Scientist: The target is a bacterial DUF4936 family protein. Here are the two chains, each numbered straight through from its first residue.
Target sequence: MNIYHVWCNLKESRRDLEFAENVRALMEFLVKSGDMSAWRLTRRKLGFGPNELGEFHITMEFPSLVELEKTFGDMARRSGELEELHRKVFVMVTDFRSGLSRDFPDKERSG
Starting nanobody sequence: QVQLVESGGGLVQPGRSLRLSCAASGYTVRFHLMAWYRQAPGKQRELVASITGFGFTDYADSVKGRFTISRDNGKNTVYLQMNSLKPEDTAVYYCNVDSRPYWGQGTQVTVSS
Both the structures and the verdicts on binding here are computed predictions; none of it has been measured.

Scientist: The first round makes two replacements in CDR2 of the nanobody, p.Thr52Leu/p.Phe56Trp. How does the pair compare with the starting design?

Colleague: It is expected to be a stronger binder, so it becomes the parent. Thr52 lay against the target's Phe90 and Phe96; Leu52 meets Val6 and Phe96. Phe56 touched His86 and Phe90, whereas Trp56 reaches Val6, His86, Val89, Phe90, Val93 and Phe96 and hydrogen-bonds to His86. The larger aromatic ring probably suits this mostly nonpolar area, but the whole pose shifts and the two replacements are not separated.

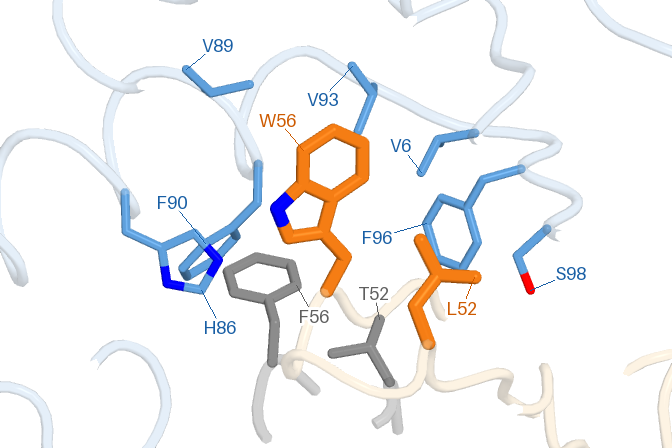
Close-up of p.Thr52Leu/p.Phe56Trp, with the old side chains gray, the new ones orange and target residues including Val6, His86, Phe90 and Phe96 blue. The close-ups each come from a single predicted structure, whose polar contacts are dashed; the text goes by what most predictions agree on, which may be fewer bonds.

Scientist: Next is a single CDR2 replacement, p.Gly55Ser. What does a small hydroxyl side chain do there?

Colleague: This version is expected to be a much weaker binder, and the parent stays. Gly55 has no lasting contact with the target, and with Ser55 the prediction no longer settles on a way of docking. The contacts don't explain why so small a change costs so much.

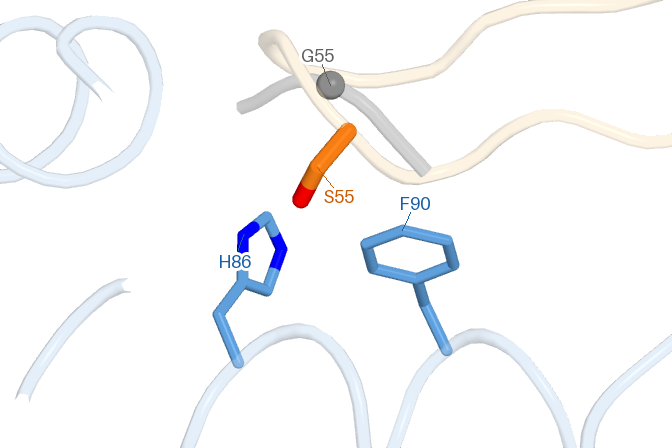
Close-up of p.Gly55Ser, laid onto the earlier design's pose, with the target's His86 and Phe90.

Scientist: And p.Phe54Met/p.Gly55Ser, two neighbours in CDR2?

Colleague: Again, a much weaker binder is expected, and the parent is unchanged. Phe54 sits against the target's Tyr4, Val6, Phe72 and Met75, and no reliable placement survives to show what Met54 would do. Since Ser55 alone gave the same result, this round says little about methionine.

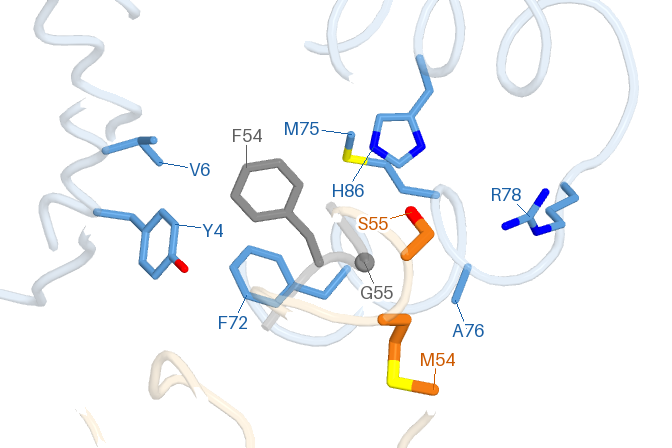
Close-up of p.Phe54Met/p.Gly55Ser, laid onto the earlier design's pose, with target residues including Tyr4, Val6, Phe72 and Met75.

Scientist: The following round has three replacements: p.Phe54Tyr/p.Asp58Thr in CDR2 and p.Ser99Pro in CDR3. Where does it land?

Colleague: It is expected to be a weaker binder, though not drastically so; the parent holds. Tyr54 gains a hydrogen bond to the target's His86 but leaves Tyr4 and Val6. Asp58 had hydrogen-bonded to Thr94, and Thr58 only rests on Phe90. Pro99 loses the hydrogen bond Ser99 made to Arg97. The pose also shifts, pulling the binder's Arg30 and Phe31 off Glu69. Lost polar contacts may outweigh the one gained, but the three can't be ranked.

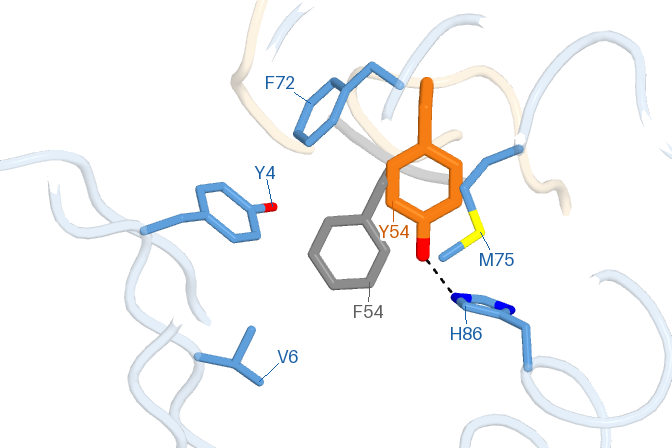
Close-up of p.Phe54Tyr from this round, with the target's Tyr4, Val6, Phe72, Met75 and His86.

Scientist: In CDR1, p.Phe31Tyr adds just one hydroxyl. Does the target notice?

Colleague: Very much: it is expected to be a much weaker binder, and the parent remains. Phe31 lies against the target's Leu68, Glu69 and Phe72, while its backbone hydrogen-bonds to Tyr4. With Tyr31 the predicted docking falls apart. A likely reason is that a polar hydroxyl is unwelcome beside Leu68 and Phe72.

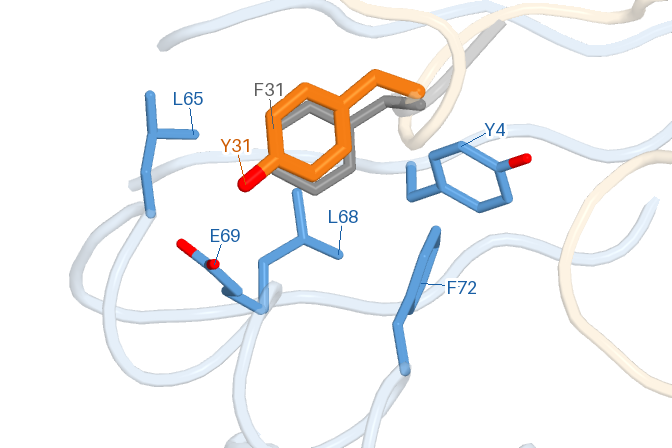
Close-up of p.Phe31Tyr, laid onto the earlier design's pose, with the target's Tyr4, Leu65, Leu68, Glu69 and Phe72.

Scientist: Now p.Leu33Asp/p.Ser99Trp, one replacement in CDR1 and one in CDR3. What is the verdict?

Colleague: The pair is expected to be a stronger binder and becomes the parent. Leu33 touched the target's Phe96 and Arg97. Asp33 instead hydrogen-bonds to Ser98, both to its side chain and to its backbone. Trp99 gives up the hydrogen bond to Arg97 but lays a broad ring against that residue. A polar side chain plausibly fits Ser98 better than leucine did, though the credit is shared.

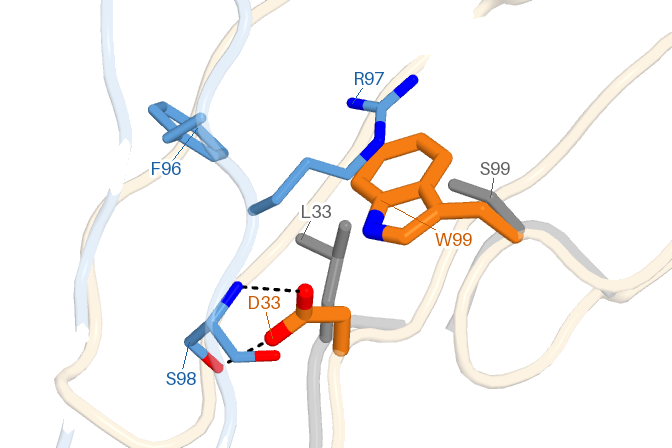
Close-up of p.Leu33Asp/p.Ser99Trp, with the target's Phe96, Arg97 and Ser98.

Scientist: Then p.Ser50Thr/p.Gly53Leu, both in CDR2. Does extra bulk at these two positions help?

Colleague: No, it is expected to be a much weaker binder, so the parent is kept. Ser50 only grazes the target's Phe96, and Gly53 has equally light contact with Tyr4 and Phe72. The changed design finds no dependable pose, and the old contacts are too slight to explain that or to say which replacement is responsible.

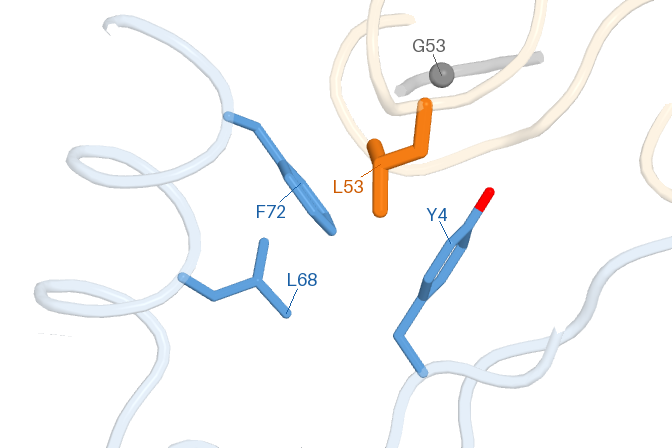
Close-up of p.Gly53Leu from this round, with the target's Tyr4, Leu68 and Phe72.

Scientist: What if position 53 changes alone, to p.Gly53Pro?

Colleague: That is expected to be a stronger binder, and it takes over as the parent. Pro53 rests firmly against the target's Tyr4 and Phe72, which Gly53 only brushed. Next door, the backbone of Phe54 gains a hydrogen bond to Tyr4, while Phe31 lets go of Phe72. The gain probably comes from adding compact nonpolar surface beside two aromatic residues.

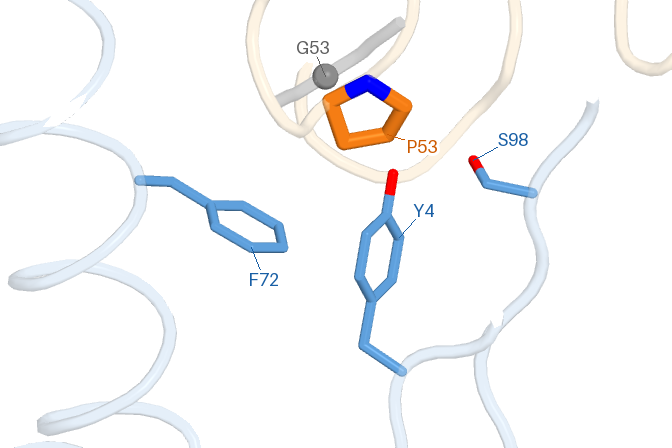
Close-up of p.Gly53Pro, with the target's Tyr4, Phe72 and Ser98.

Scientist: Two more in CDR2: p.Gly55Val/p.Asp58Glu. How do they fare?

Colleague: The design is expected to bind about as well as the parent, which therefore stays. Val55 rests on the target's Met75 and Ala76 but loses the hydrogen bond Gly55's backbone made to Arg78. Glu58 keeps the hydrogen bond to Thr94 and adds one to the backbone of Asp95, yet it also brings a negative charge close to that acidic residue. Repulsion there may cancel some of the gain.

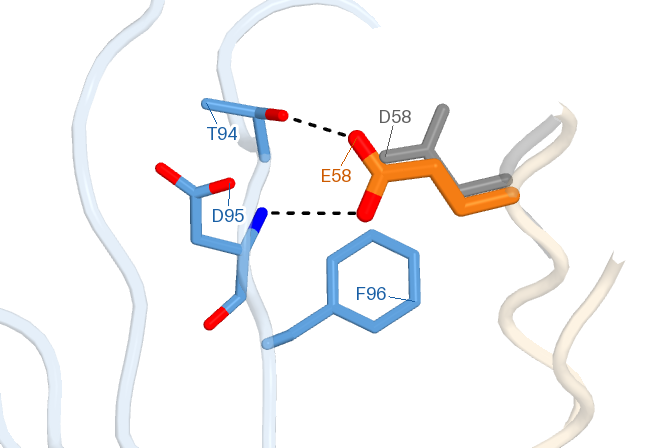
Close-up of p.Asp58Glu from this round, with the target's Thr94, Asp95 and Phe96.

Scientist: How about p.Phe54Ser/p.Asp58His, again in CDR2?

Colleague: A much weaker binder is expected, and the parent is retained. Phe54 covers the target's Tyr4, Met60, Phe72 and Met75, and Asp58 hydrogen-bonds to Thr94 while touching Phe96. No trustworthy pose remains to show the new contacts. Small, polar serine is a poor substitute for phenylalanine on such a nonpolar patch, which may be part of the cause, but His58 changed too.

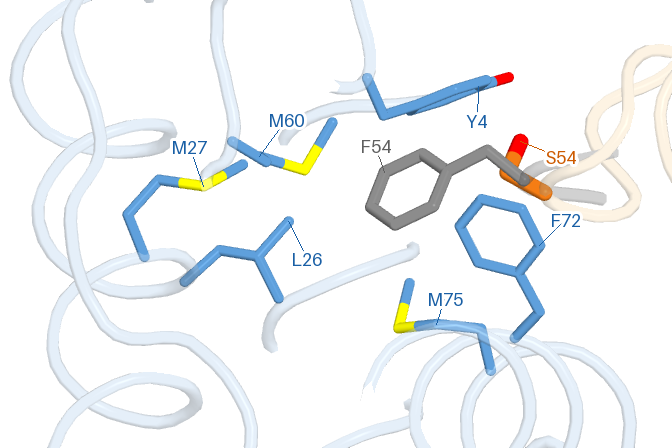
Close-up of p.Phe54Ser, laid onto the earlier design's pose, with target residues including Tyr4, Met60, Phe72 and Met75.

Scientist: Position 58 then changes by itself, with p.Asp58Val. What does that isolate?

Colleague: It is expected to be a weaker binder, so the parent carries on. Val58 still touches the target's Phe96 but cannot make the side-chain hydrogen bond that Asp58 made to Thr94. With nothing else replaced, losing that polar contact is the likeliest reason.

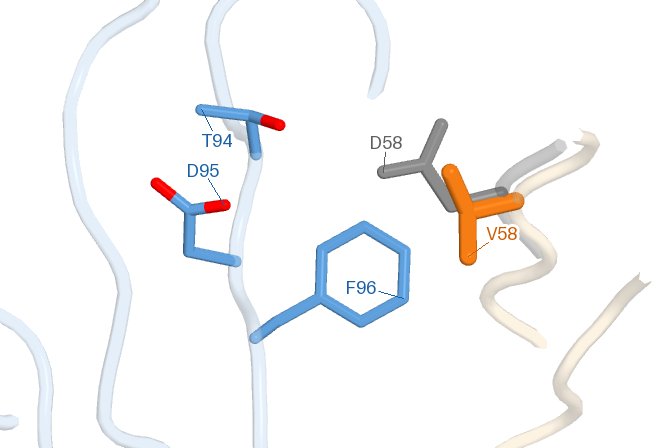
Close-up of p.Asp58Val, with the target's Thr94, Asp95 and Phe96.

Scientist: A triple replacement follows: p.Asp33Ser in CDR1 with p.Pro53Ile/p.Phe54Gln in CDR2. Is it tolerated?

Colleague: Not in the prediction: it is expected to be a much weaker binder, and the parent stands. Three working contacts are disturbed together: Asp33 with the target's Arg97 and Ser98, Pro53 with Tyr4 and Phe72, and Phe54 with Tyr4, Met60, Phe72 and Met75. The binder loses any clear seat on the target. Polar glutamine may sit badly on that last nonpolar group, but blame can't be divided.

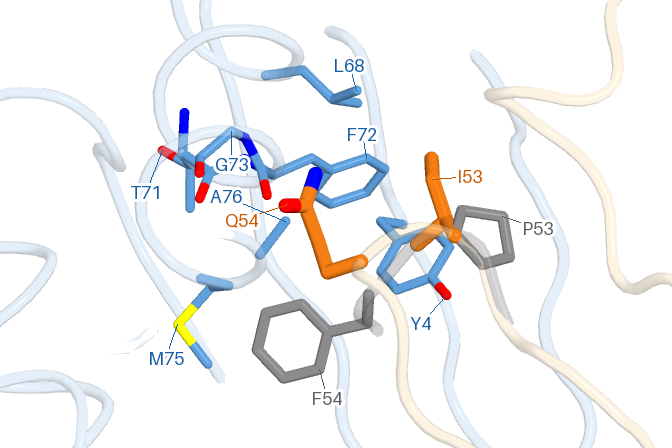
Close-up of p.Pro53Ile/p.Phe54Gln from this round, laid onto the earlier design's pose, with target residues including Tyr4, Leu68, Phe72 and Met75.

Scientist: Val55 returns in the next round, now beside a new partner: p.Gly55Val/p.Thr57Asn. Same result as before?

Colleague: No, this one is expected to be a much weaker binder, and the parent is unchanged. Val55 now lies on the target's Phe90 and Phe96, and Asn57 barely reaches Arg78. Trp56 leaves Val6 and Val89 and turns up against Arg78 and Arg87. Trading nonpolar neighbours for charged ones may hurt the tryptophan. Val55 was roughly neutral alongside Glu58, so Asn57 or the combination is suspect, not proven.

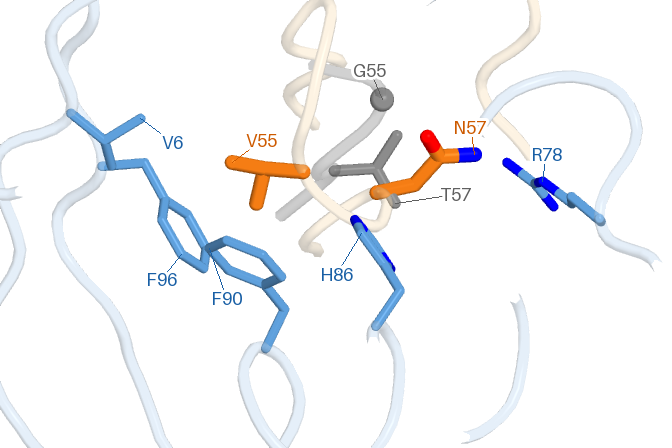
Close-up of p.Gly55Val/p.Thr57Asn, with the target's Val6, Arg78, His86, Phe90 and Phe96.

Scientist: What about p.Asp33Asn in CDR1 together with p.Pro53Ile in CDR2?

Colleague: It is expected to be a much weaker binder, leaving the parent in place. Asp33 hydrogen-bonds to the target's Ser98, and Pro53 rests on Tyr4 and Phe72; the altered design shows no consistent docking. Asparagine is close in size to aspartate but lacks its charge. Whether that matters is unclear, because Ile53 is present here as it was in the triple.

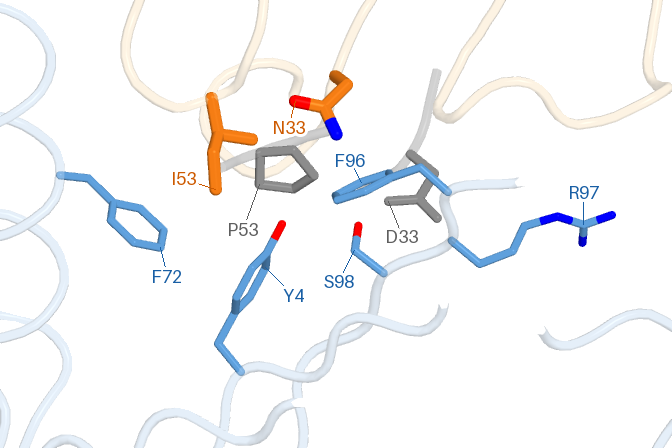
Close-up of p.Asp33Asn/p.Pro53Ile, with the target's Tyr4, Phe72, Phe96, Arg97 and Ser98.

Scientist: Next, p.Leu52Gln/p.Asp58Asn puts two amides into CDR2. What follows?

Colleague: The result is expected to be a weaker binder, and the parent is kept. Leu52 packs well against the target's Phe96, Arg97 and Ser98; Gln52 skims those and Tyr4 and Val6 without settling on any. Asn58 keeps Phe96 but drops the hydrogen bond to Thr94, the same loss seen with Val58. Gln52's polarity may add to the cost.

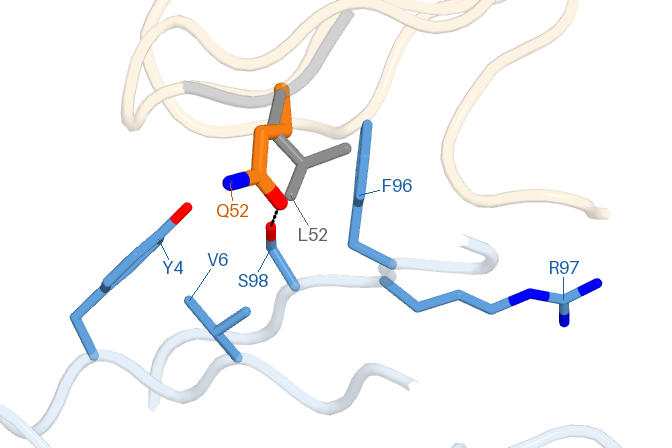
Close-up of p.Leu52Gln from this round, with the target's Tyr4, Val6, Phe96, Arg97 and Ser98.

Scientist: And p.Ser50Tyr/p.Phe54Leu, also in CDR2, where one side chain grows and the other shrinks?

Colleague: It is expected to be a stronger binder and becomes the parent. Tyr50 packs on the target's Phe96 and hydrogen-bonds to its backbone, where Ser50 had only grazed it. Leu54 keeps Tyr4 and Phe72 but gives up Met60, Met75 and the backbone hydrogen bond to Tyr4. Tyr50's new contacts plausibly pay for those losses, though neither replacement is tested alone.

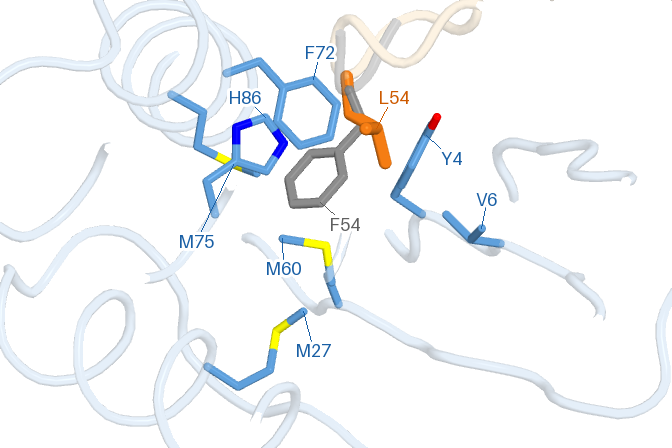
Close-up of p.Phe54Leu from this round, with target residues including Tyr4, Met60, Phe72 and Met75.

Scientist: Then p.Phe31His in CDR1 with p.Leu52Phe in CDR2. Does an aromatic ring at each position serve?

Colleague: It is expected to be a much weaker binder, so the parent stays. Phe31 lies on the target's Leu65, Leu68 and Glu69, and Leu52 on Phe96, Arg97 and Ser98. Neither set of contacts can be traced afterwards, as the predicted docking is lost. Histidine is more polar than phenylalanine, a likely handicap beside two leucines, but Phe52 may contribute.

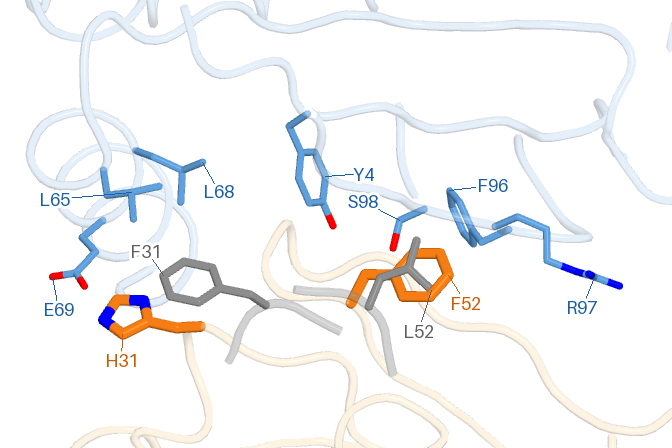
Close-up of p.Phe31His/p.Leu52Phe, with target residues including Leu65, Leu68, Phe96 and Ser98.

Scientist: Another CDR2 pair is p.Leu52Thr/p.Pro53Phe. Where does the larger ring go?

Colleague: This is expected to be a much weaker binder, and the parent is retained. Phe53 finds plenty of nonpolar company in the target's Tyr4, Leu65, Leu68 and Leu100, but the nanobody sits in a different pose. Thr52 merely grazes Tyr4 and Phe90. Phe53's bulk may be what displaces the binder, though Thr52 could share the blame.

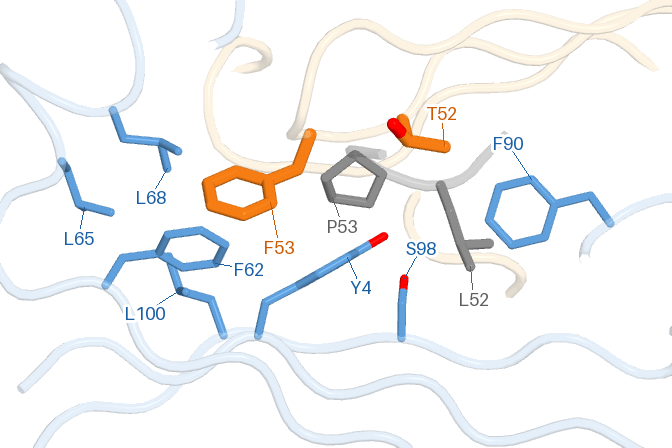
Close-up of p.Leu52Thr/p.Pro53Phe, with target residues including Tyr4, Leu65, Leu68, Phe90 and Leu100.

Scientist: Now p.Arg30Tyr in CDR1 with p.Leu54Ile/p.Thr57Phe in CDR2. How does this triple compare?

Colleague: It is expected to be a stronger binder, and it replaces the parent. Tyr30 packs on the target's Glu69, which Arg30 hardly touched, and hydrogen-bonds to the backbone of Gly73. Ile54 keeps Tyr4 and Phe72, adds Met75 and restores the backbone hydrogen bond to Tyr4. Phe57 packs on Phe90, where Thr57 had only light contact. More nonpolar and aromatic surface probably helps, but the shares are unknown.

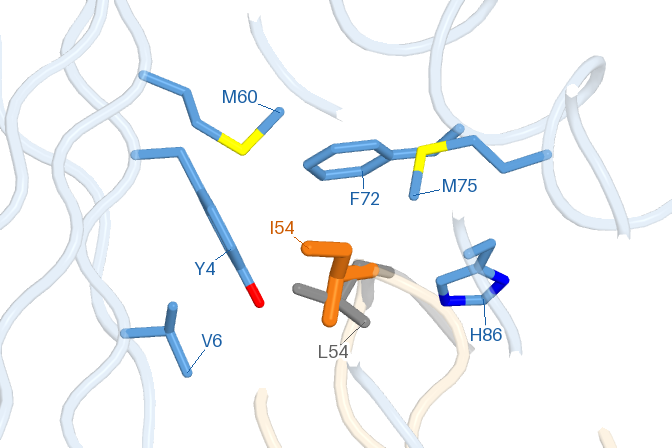
Close-up of p.Leu54Ile from this round, with target residues including Tyr4, Met60, Phe72 and Met75.

Scientist: Which design is best overall?

Colleague: This last one, expected to be a much stronger binder than the starting nanobody.
Final nanobody sequence: QVQLVESGGGLVQPGRSLRLSCAASGYTVYFHDMAWYRQAPGKQRELVAYILPIGWFDYADSVKGRFTISRDNGKNTVYLQMNSLKPEDTAVYYCNVDWRPYWGQGTQVTVSS

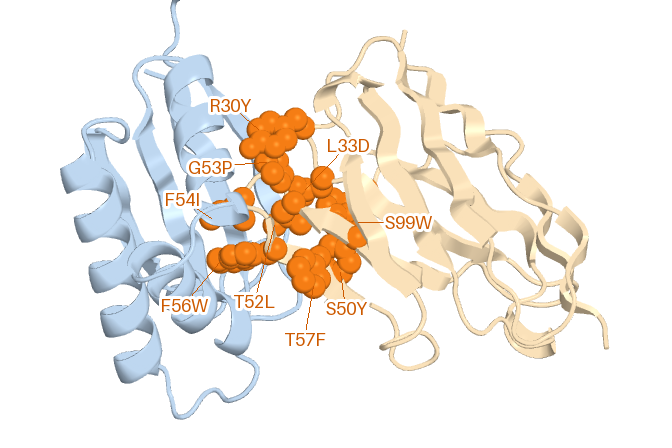
The whole final complex, with the target pale blue, the binder pale orange and the side chains that differ from the start shown as orange spheres.

Scientist: So what does this target want from a binder?

Colleague: The predictions favor a mostly nonpolar CDR2 with a few well-placed polar contacts. Trp56 is the broadest anchor, spanning the target's Val6 to Phe96 and bonding to His86. Leu52 suits Phe96, and Pro53 suits Tyr4 and Phe72; proline's benefit was seen alone, while Leu, Ile and Phe at 53 failed only in company. Position 54 favors a nonpolar side chain, with Phe, Leu and Ile all found in successful parents. Tyr50 and Phe57 add aromatic contact with Phe96 and Phe90.

Scientist: And outside CDR2?

Colleague: Phe31 should stay, since one added hydroxyl was enough to ruin the prediction. Asp33 answers Ser98, Tyr30 reaches Glu69 and Gly73, and Trp99 covers Arg97. Asp58 is also worth keeping: Val58 alone was weaker, although in the final model Asp58 shows only its contact with Phe96.

Scientist: What should be avoided?

Colleague: Polar side chains at 31 and 52, and probably at 54, though the evidence at 52 and 54 comes from combined replacements. Gly55 is safest left alone: Ser55 was much weaker by itself, and Val55 was neutral in one pairing and poor in another.